The site on this domain of the DNA-directed RNA polymerase subunit beta from Nocardia fluminea posed a problem of mixed chemistry. A tryptophan, methionines and branched aliphatic side chains lay among arginines and aspartates, so a binder had to cover greasy surface while accommodating the charges around it. The structures and binding effects described here came from a prediction model and are plausible estimates, with nothing measured.

Target sequence: MTGRITMRAGLVGAVMMPIELAHRVRTTLDVRGVAPLPIIGHPRATMWTFLVRGDIVPVGDPAEVARLWAARVVVIRDGDIALPSPAPDPLMIRTWISPAISAFRPSGSVVLECARQCLAGQPRR

Starting binder, a 64-residue minibinder: NDEILDFLYALLGHSGFSKEQTKDISKFMKKNKVSAKDLEELLEETDDPKQKKQIRKFIKKLKQ

Computed backbone of the complex, before any changes:
């Protein structure tokens, strides 16, 4: 093994977002009883990645695509998702915030919509 | 800046982006003034051949 752990996207996808937004999404989903939420942390990037069911429909609206990118909300539907290695990582590239201990994955559409709603409620500067 | 590069390093740990997503990532890099030199520095930080191939692909797109 090359030391890199990946998971093929398709049935499972990912939603990356900044840590402040991710906390709000996690809290909202916990209140709604959507748990457990498998979450990968990227400490140096101050980002979390939610592992989700691969049910997200591509965003067709260019203005919405631009808003998500400006907020650094990224949907990963294809390819390989990088997972934390079981070996210690002193560079803190990827770590488990909430490990995937079961086959359960929240709906990607629900996670993404929750992120959109949290963004709409953020104060503007 | 360093925040953008840290974000990109986390993002580009994943691979196999669609053509549409590849275009979106390239647009993000251009909007944030990410240079080919910046990506070459990221290239030196990884030993993973798949990640290297992906970073080289974006370097090529930035030079278009």
């Amino acid at each position: 093994m090359t030391g890199r752990i990946t998971m093929r996207a398709g049935l499972v996808g990912a939603v990356m977002m900044p840590i402040e937004l991710a906390h709000r999404v996690r809290t909202t989903l916990d209140v709604r009883g959507v748990a457990p939420l498998p979450i990968i942390g990227h400490p140096r990037a101050t980002m979390w990645t939610f592992l989700v069911r691969g049910d997200i429909v591509p965003v067709g609206d260019p203005a919405e695509v631009a808003r998500l990118w400006a907020a650094r909300v990224v949907v990963i539907r294809d390819g390989d998702i990088a997972l934390p290695s079981p070996a210690p990582d002193p560079l803190m590239i990827r770590t488990w915030i909430s490990p995937a201990i079961s086959a359960f994955r929240p709906s990607g559409s629900v996670v993404l919509e929750c992120a959109r709603q949290c963004l709409a409620g953020q104060p503007r500067r | 800046n360093d925040e953008i590069l840290d974000f990109l390093y986390a993002l580009l740990g994943h691979s196999g982006f669609s053509k549409e997503q590849t275009k979106d990532i390239s647009k993000f890099m251009k909007k944030n003034k990410v240079s080919a030199k910046d990506l070459e520095e990221l290239l030196e930080e990884t030993d993973d051949p798949k990640q290297k191939k992906q970073i080289r692909k974006f370097i090529k797109k930035l030079k278009q």

At the start, the binder's first helix laid F7 and L11 against the target's W69 and V74, while D24, I25 and F28 of its second helix also gathered around W69. Binder H14 and S15 met the target strand running from D80 to A82, and binder D48 and K50 formed salt bridges with target R4 and D80, respectively. Each variant was made in the working design, the best binder up to that point.

## Variant 1: F7P and I25Y

With F7P and I25Y, predicted affinity was much lower. The model could no longer place the binder reliably. Binder F7 had rested against target M47, W69, R72 and V74, and proline both removes that ring and disrupts helical hydrogen bonding. Tyrosine may also have crowded target W69.

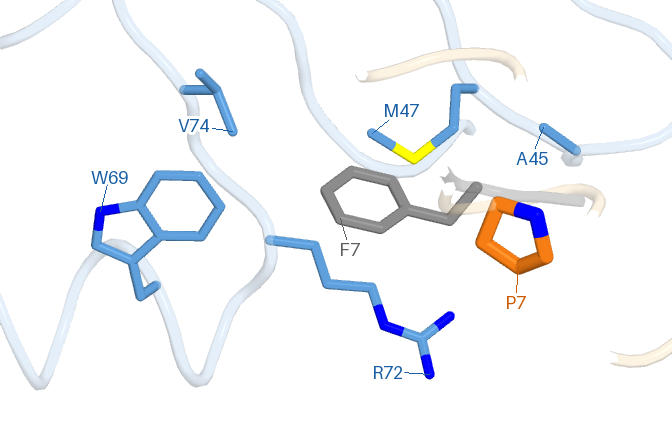
F7P overlaid on the earlier design's pose near target M47, W69, R72 and V74, with the old side chain gray, the new one orange and target residues blue. These views use one predicted model apiece and draw its polar contacts as dashes; a bond that most other predictions lack is treated as absent in the text.

## Variant 2: G13D and D48W

G13D with D48W left predicted affinity about unchanged. At the end of the binder's first helix, D13 exchanged glycine's backbone hydrogen bond to target R4 for a salt bridge with target R94. In a binder loop, W48 still lay against R4 but could not pair with its charge. Gain and loss may have cancelled, and neither substitution was kept.

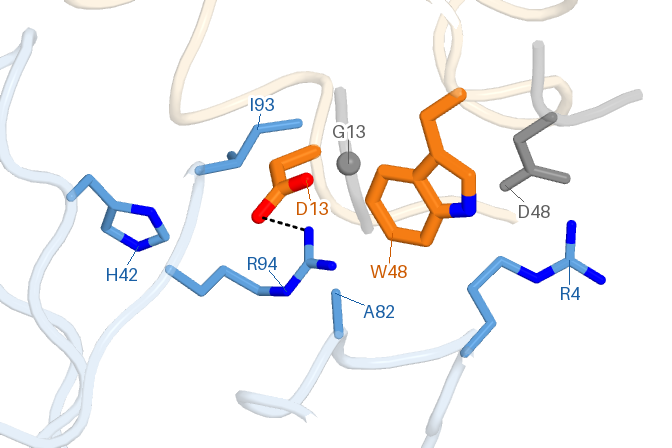
G13D and D48W with target R4, H42, A82, I93 and R94.

## Variant 3: F17N and F28I

The combination of F17N and F28I was computed to be unfavorable. Binder loop residue F17 had grazed target I76, whereas asparagine made no lasting contact. I28 still reached target W69, and binder S15 and D24 even gained hydrogen bonds. Giving up two aromatic rings may have cost more nonpolar packing than those bonds repaid.

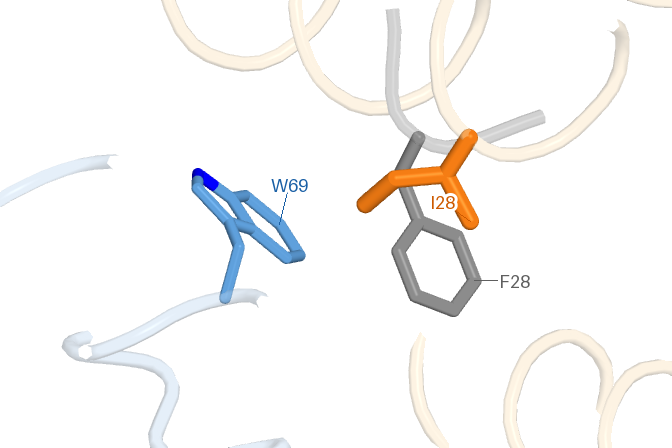
F28I beside target W69.

## Variant 4: F7Y and G16S

F7Y and G16S together were predicted to bind far more weakly. Of phenylalanine's target partners, tyrosine kept only M47, and binder S15 lost its backbone bond to target D80. The added hydroxyl probably fitted poorly in this largely nonpolar pocket. S16 skimmed target D78 and G79 as glycine had, though it may have strained the binder loop.

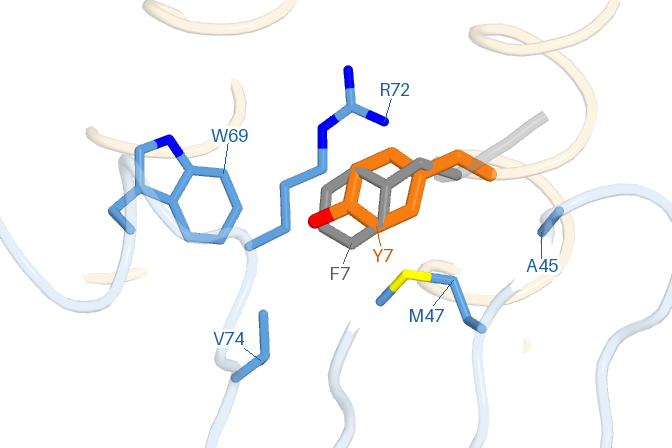
F7Y among target A45, M47, W69, R72 and V74.

## Variant 5: E3L, L11I and S18F

The variant carrying E3L, L11I and S18F came out behind in the prediction. Binder I11 kept target W69 but traded V74 for M16, while L3 stayed peripheral. In the loop, F18 found new contacts with target P58, V75 and R77, evidently not enough. Isoleucine's branch near the backbone may have suited the first helix less well than leucine did.

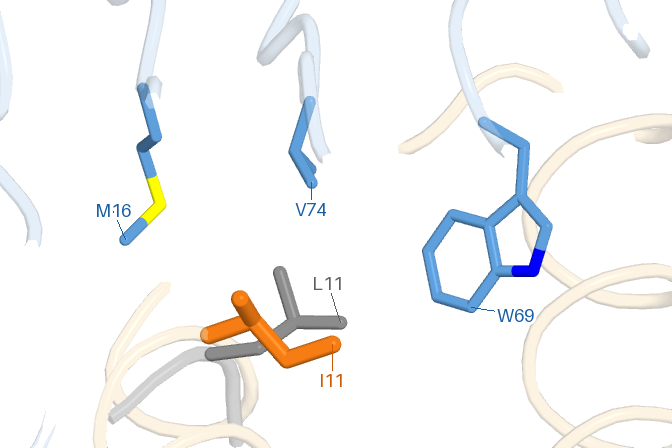
L11I with target M16, W69 and V74.

## Variant 6: I4W, D6W and S15K

I4W, D6W and S15K were jointly predicted to be harmful. Each added something locally: binder W4 leaned on target R72, W6 extended to target L91, and K15 formed a salt bridge with target D80. However, binder F7 lost R72, and G13 and D48 lost contacts with target R4. The bulkier side chains seemed to displace existing interactions.

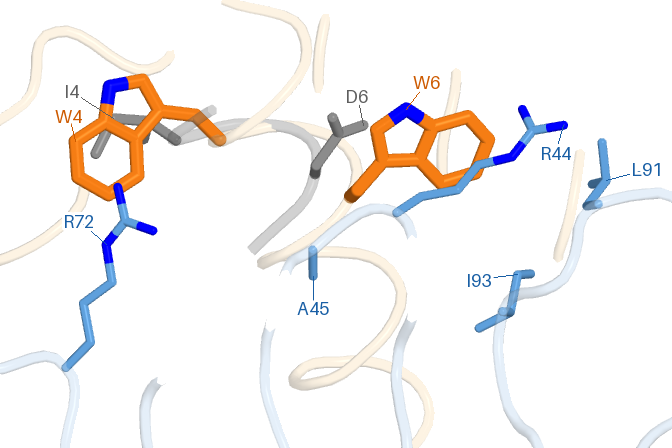
D6W and I4W with target R44, A45, R72, L91 and I93.

## Variant 7: E3I and Y9I

E3I with Y9I was predicted to be harmless, but brought no gain and was not kept. Binder position 3 still only brushed target R72, and I9 lay against target I93 as tyrosine had. That contact apparently needed neither a ring nor a hydroxyl.

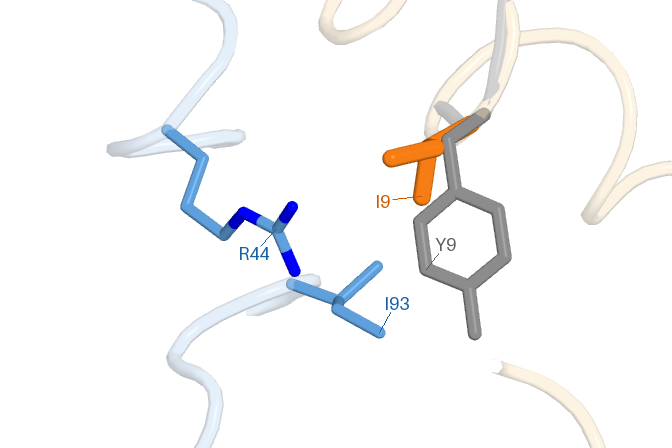
Y9I near target R44 and I93.

## Variant 8: I4V and F17L

Predicted affinity hardly moved with I4V and F17L, so the working design stood. Binder V4 remained at the fringe of target R72, while L17 settled more closely against target I76. Both swaps preserved nonpolar character at the interface's edge, which may explain the tolerance.

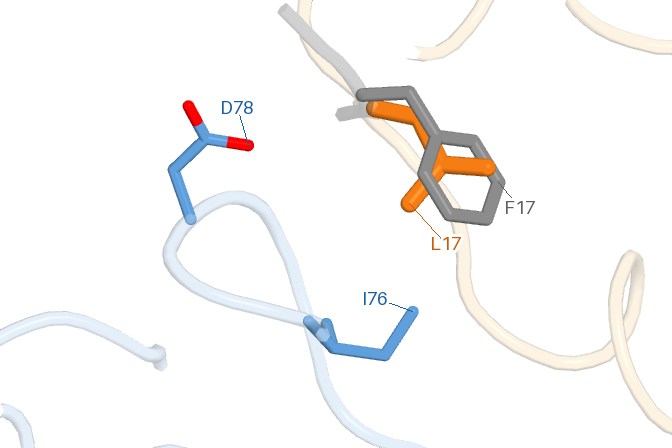
F17L near target I76 and D78.

## Variant 9: F7I, F17W and D24Y

Together, F7I, F17W and D24Y were computed to be strongly unfavorable. The binder shifted on the target, with I7 touching A45 and M47 but missing W69, R72 and V74. Binder Y24 spread over target V65, A66 and W69, while W17 made only glancing contacts. Isoleucine probably could not fill the space phenylalanine had occupied, although the added rings could also have moved the binder.

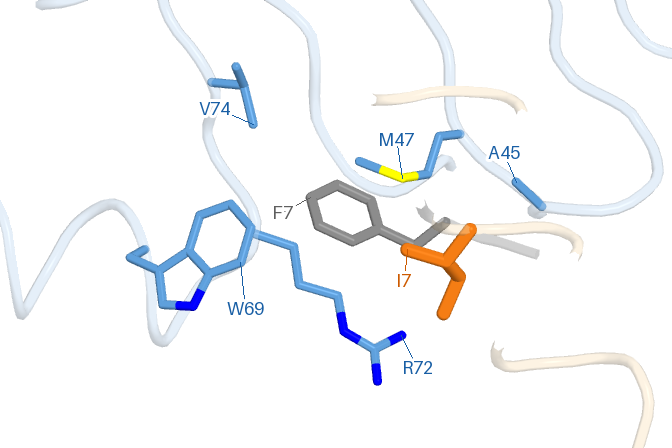
F7I among target A45, M47, W69, R72 and V74.

## Variant 10: D6Q, A10S and I25L

Predicted affinity was lower with D6Q, A10S and I25L. Binder Q6 gained a hydrogen bond to target R44, S10 stayed against target H42, and L25 kept target W69, but binder F7 lost its contact with that tryptophan. Removing a negative charge beside an arginine or putting a hydroxyl into a packed position could each have contributed.

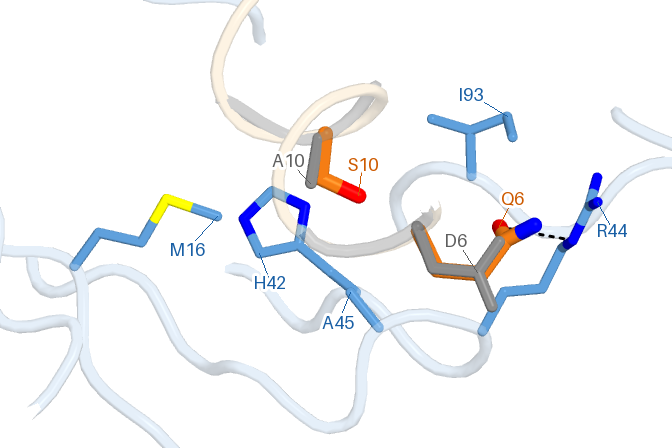
A10S and D6Q with target M16, H42, R44, A45 and I93.

## Variant 11: A10V, Q21W and I25F

A10V, Q21W and I25F came out far behind in the prediction. In the binder's second helix, W21 gave up glutamine's hydrogen bond to the backbone of target V75 and spread across target L68, W69 and V73 to V75. F25 also met W69, and V10 added target M16. These extensive contacts did not explain the loss, though two new rings around W69 may have overcrowded it.

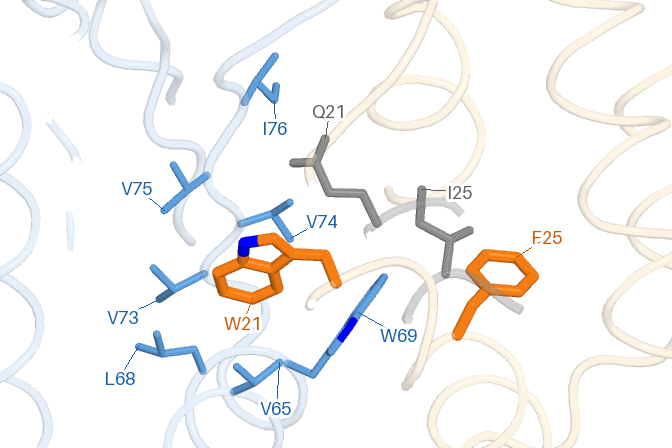
Q21W and I25F with target V65, L68, W69 and V73 to I76.

## Variant 12: F17L and D24E

The binder with F17L and D24E was predicted to bind more weakly. Its L17 just skimmed target I76, while E24 left target W69 and only grazed V65. Since F17L had been tolerated in variant 8, glutamate was the likelier cause, perhaps because it carried a charge further toward nonpolar surface.

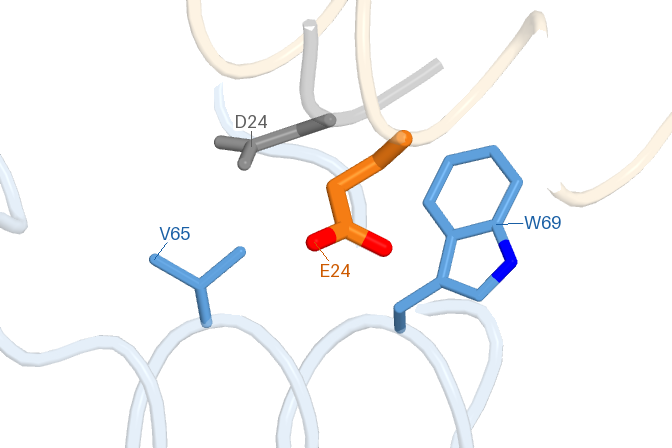
D24E near target V65 and W69.

## Variant 13: H14L and D24Q

H14L with D24Q was computed to be favorable and became the working design. Binder L14 gave up histidine's hydrogen bond to the backbone of target A82, but kept I76 and I81 and added M16, a nonpolar cluster well suited to leucine. Binder Q24 stayed on target W69, and S15 gained a hydrogen bond to the target D80 backbone. Glutamine is about glutamate's size, which hinted that charge had mattered in variant 12, but neither substitution was tested alone.

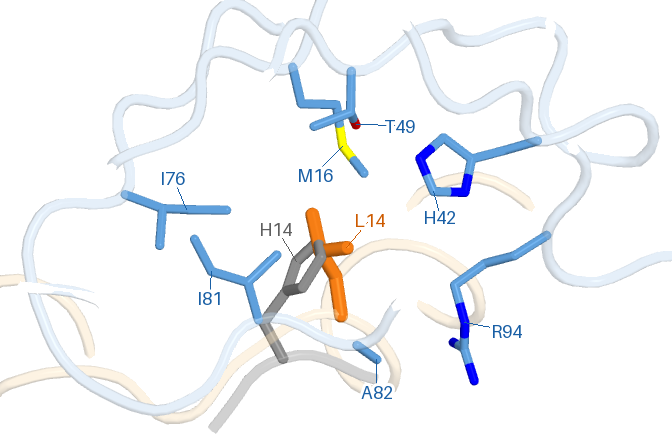
H14L with target M16, H42, T49, I76, I81, A82 and R94.

## Variant 14: E3F and F7V

E3F and F7V were predicted to be severely harmful. No dependable binding arrangement emerged. In the working design, binder F7 had rested on target M47 and R72, while E3 was marginal. Replacing the ring with a short, branched valine was the probable cause, in line with the earlier changes at position 7.

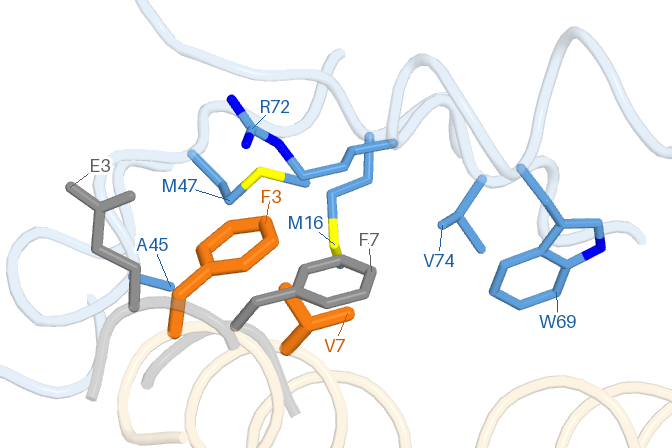
F7V and E3F with target M16, A45, M47, W69, R72 and V74.

## Variant 15: E3L and F17V

E3L with F17V came out level in the prediction and was not kept. Binder L3 now lay against target R72, while V17 lost phenylalanine's contact with target I76. Binder L14 picked up target H42, and G16 formed a backbone bond with target D80. These gains may have offset the loss.

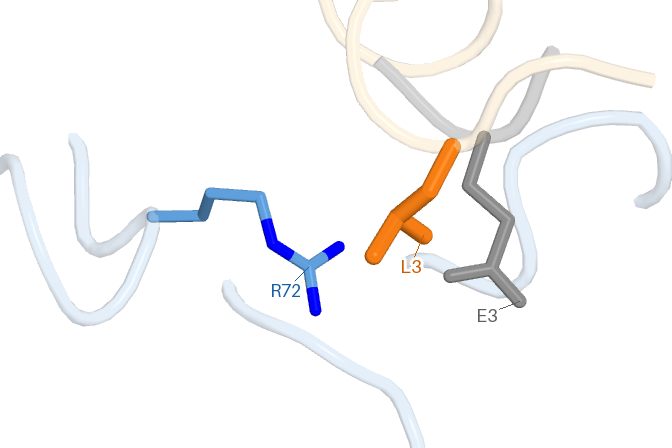
E3L beside target R72.

## Variant 16: S15A and E41K

With S15A and E41K, predicted affinity was higher, and both were carried forward. Binder A15 exchanged serine's hydrogen bond to the target D80 backbone for contact with target I76, plausibly a good match for a methyl group. Position 41, in the binder's third helix, stayed off the target, so any effect there was presumably indirect. Binder E3 moved against target R72, and K50 approached target R4 despite their shared positive charge.

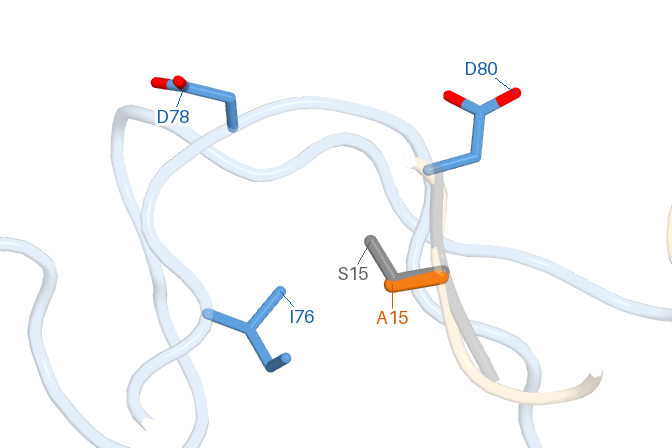
S15A with target I76, D78 and D80.

## Variant 17: N1S, Y9F and A10V

The variant with N1S, Y9F and A10V was predicted to bind more tightly, and all three were kept. Binder Y9 had leaned on target R44, whereas F9 also reached L91 and I93. Binder V10 added target A45 to H42, and position 1 remained out of contact. Fuller nonpolar packing along the first helix was the likely reason. This also suggested that A10V had not been the main trouble in variant 11.

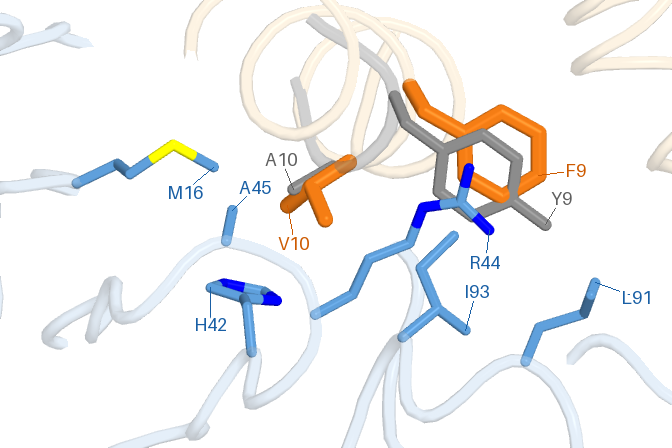
A10V and Y9F with target M16, H42, R44, A45, L91 and I93.

## What the predictions favored

The best design combined N1S, Y9F, A10V, H14L, S15A, D24Q and E41K. Its interface was confidently modelled, and its predicted affinity was far higher than at the start.

Final binder: SDEILDFLFVLLGLAGFSKEQTKQISKFMKKNKVSAKDLEKLLEETDDPKQKKQIRKFIKKLKQ

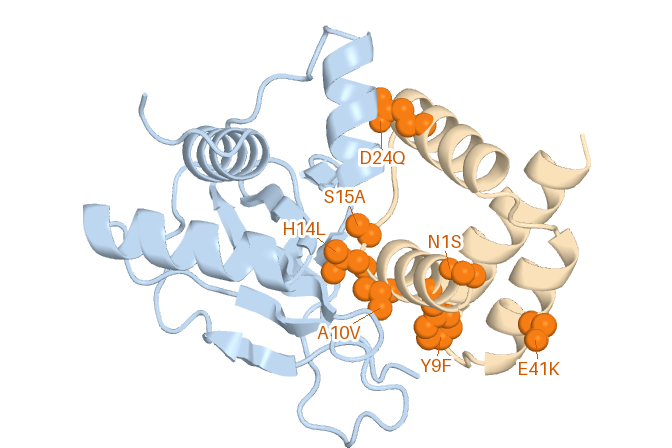
The whole final complex, with the target pale blue, the binder pale orange and side chains that differ from the start as orange spheres.

The predictions favored a nonpolar face on the binder's first helix, centered on F7 against target M16, M47, W69, R72 and V74, with L11 alongside. Around this core they favored phenylalanine at position 9 toward target L91 and I93, valine at 10 against H42 and A45, and leucine at 14 and alanine at 15 by I76. On the binder's second helix, I25, F28 and a neutral, hydrogen-bonding Q24 surrounded target W69, while Q21 bonded to the target V75 backbone. At the rim, binder D6, E45 and D48 paired with target R44 or R4, and binder K50 with target D80.

Because substitutions came in groups, individual credit remained uncertain. The clearest warning was against replacing binder F7, since every variant that did so had much lower predicted affinity. The predictions also argued against glutamate at binder position 24, extra rings around target W69, and bulk added at the edges at the expense of existing contacts.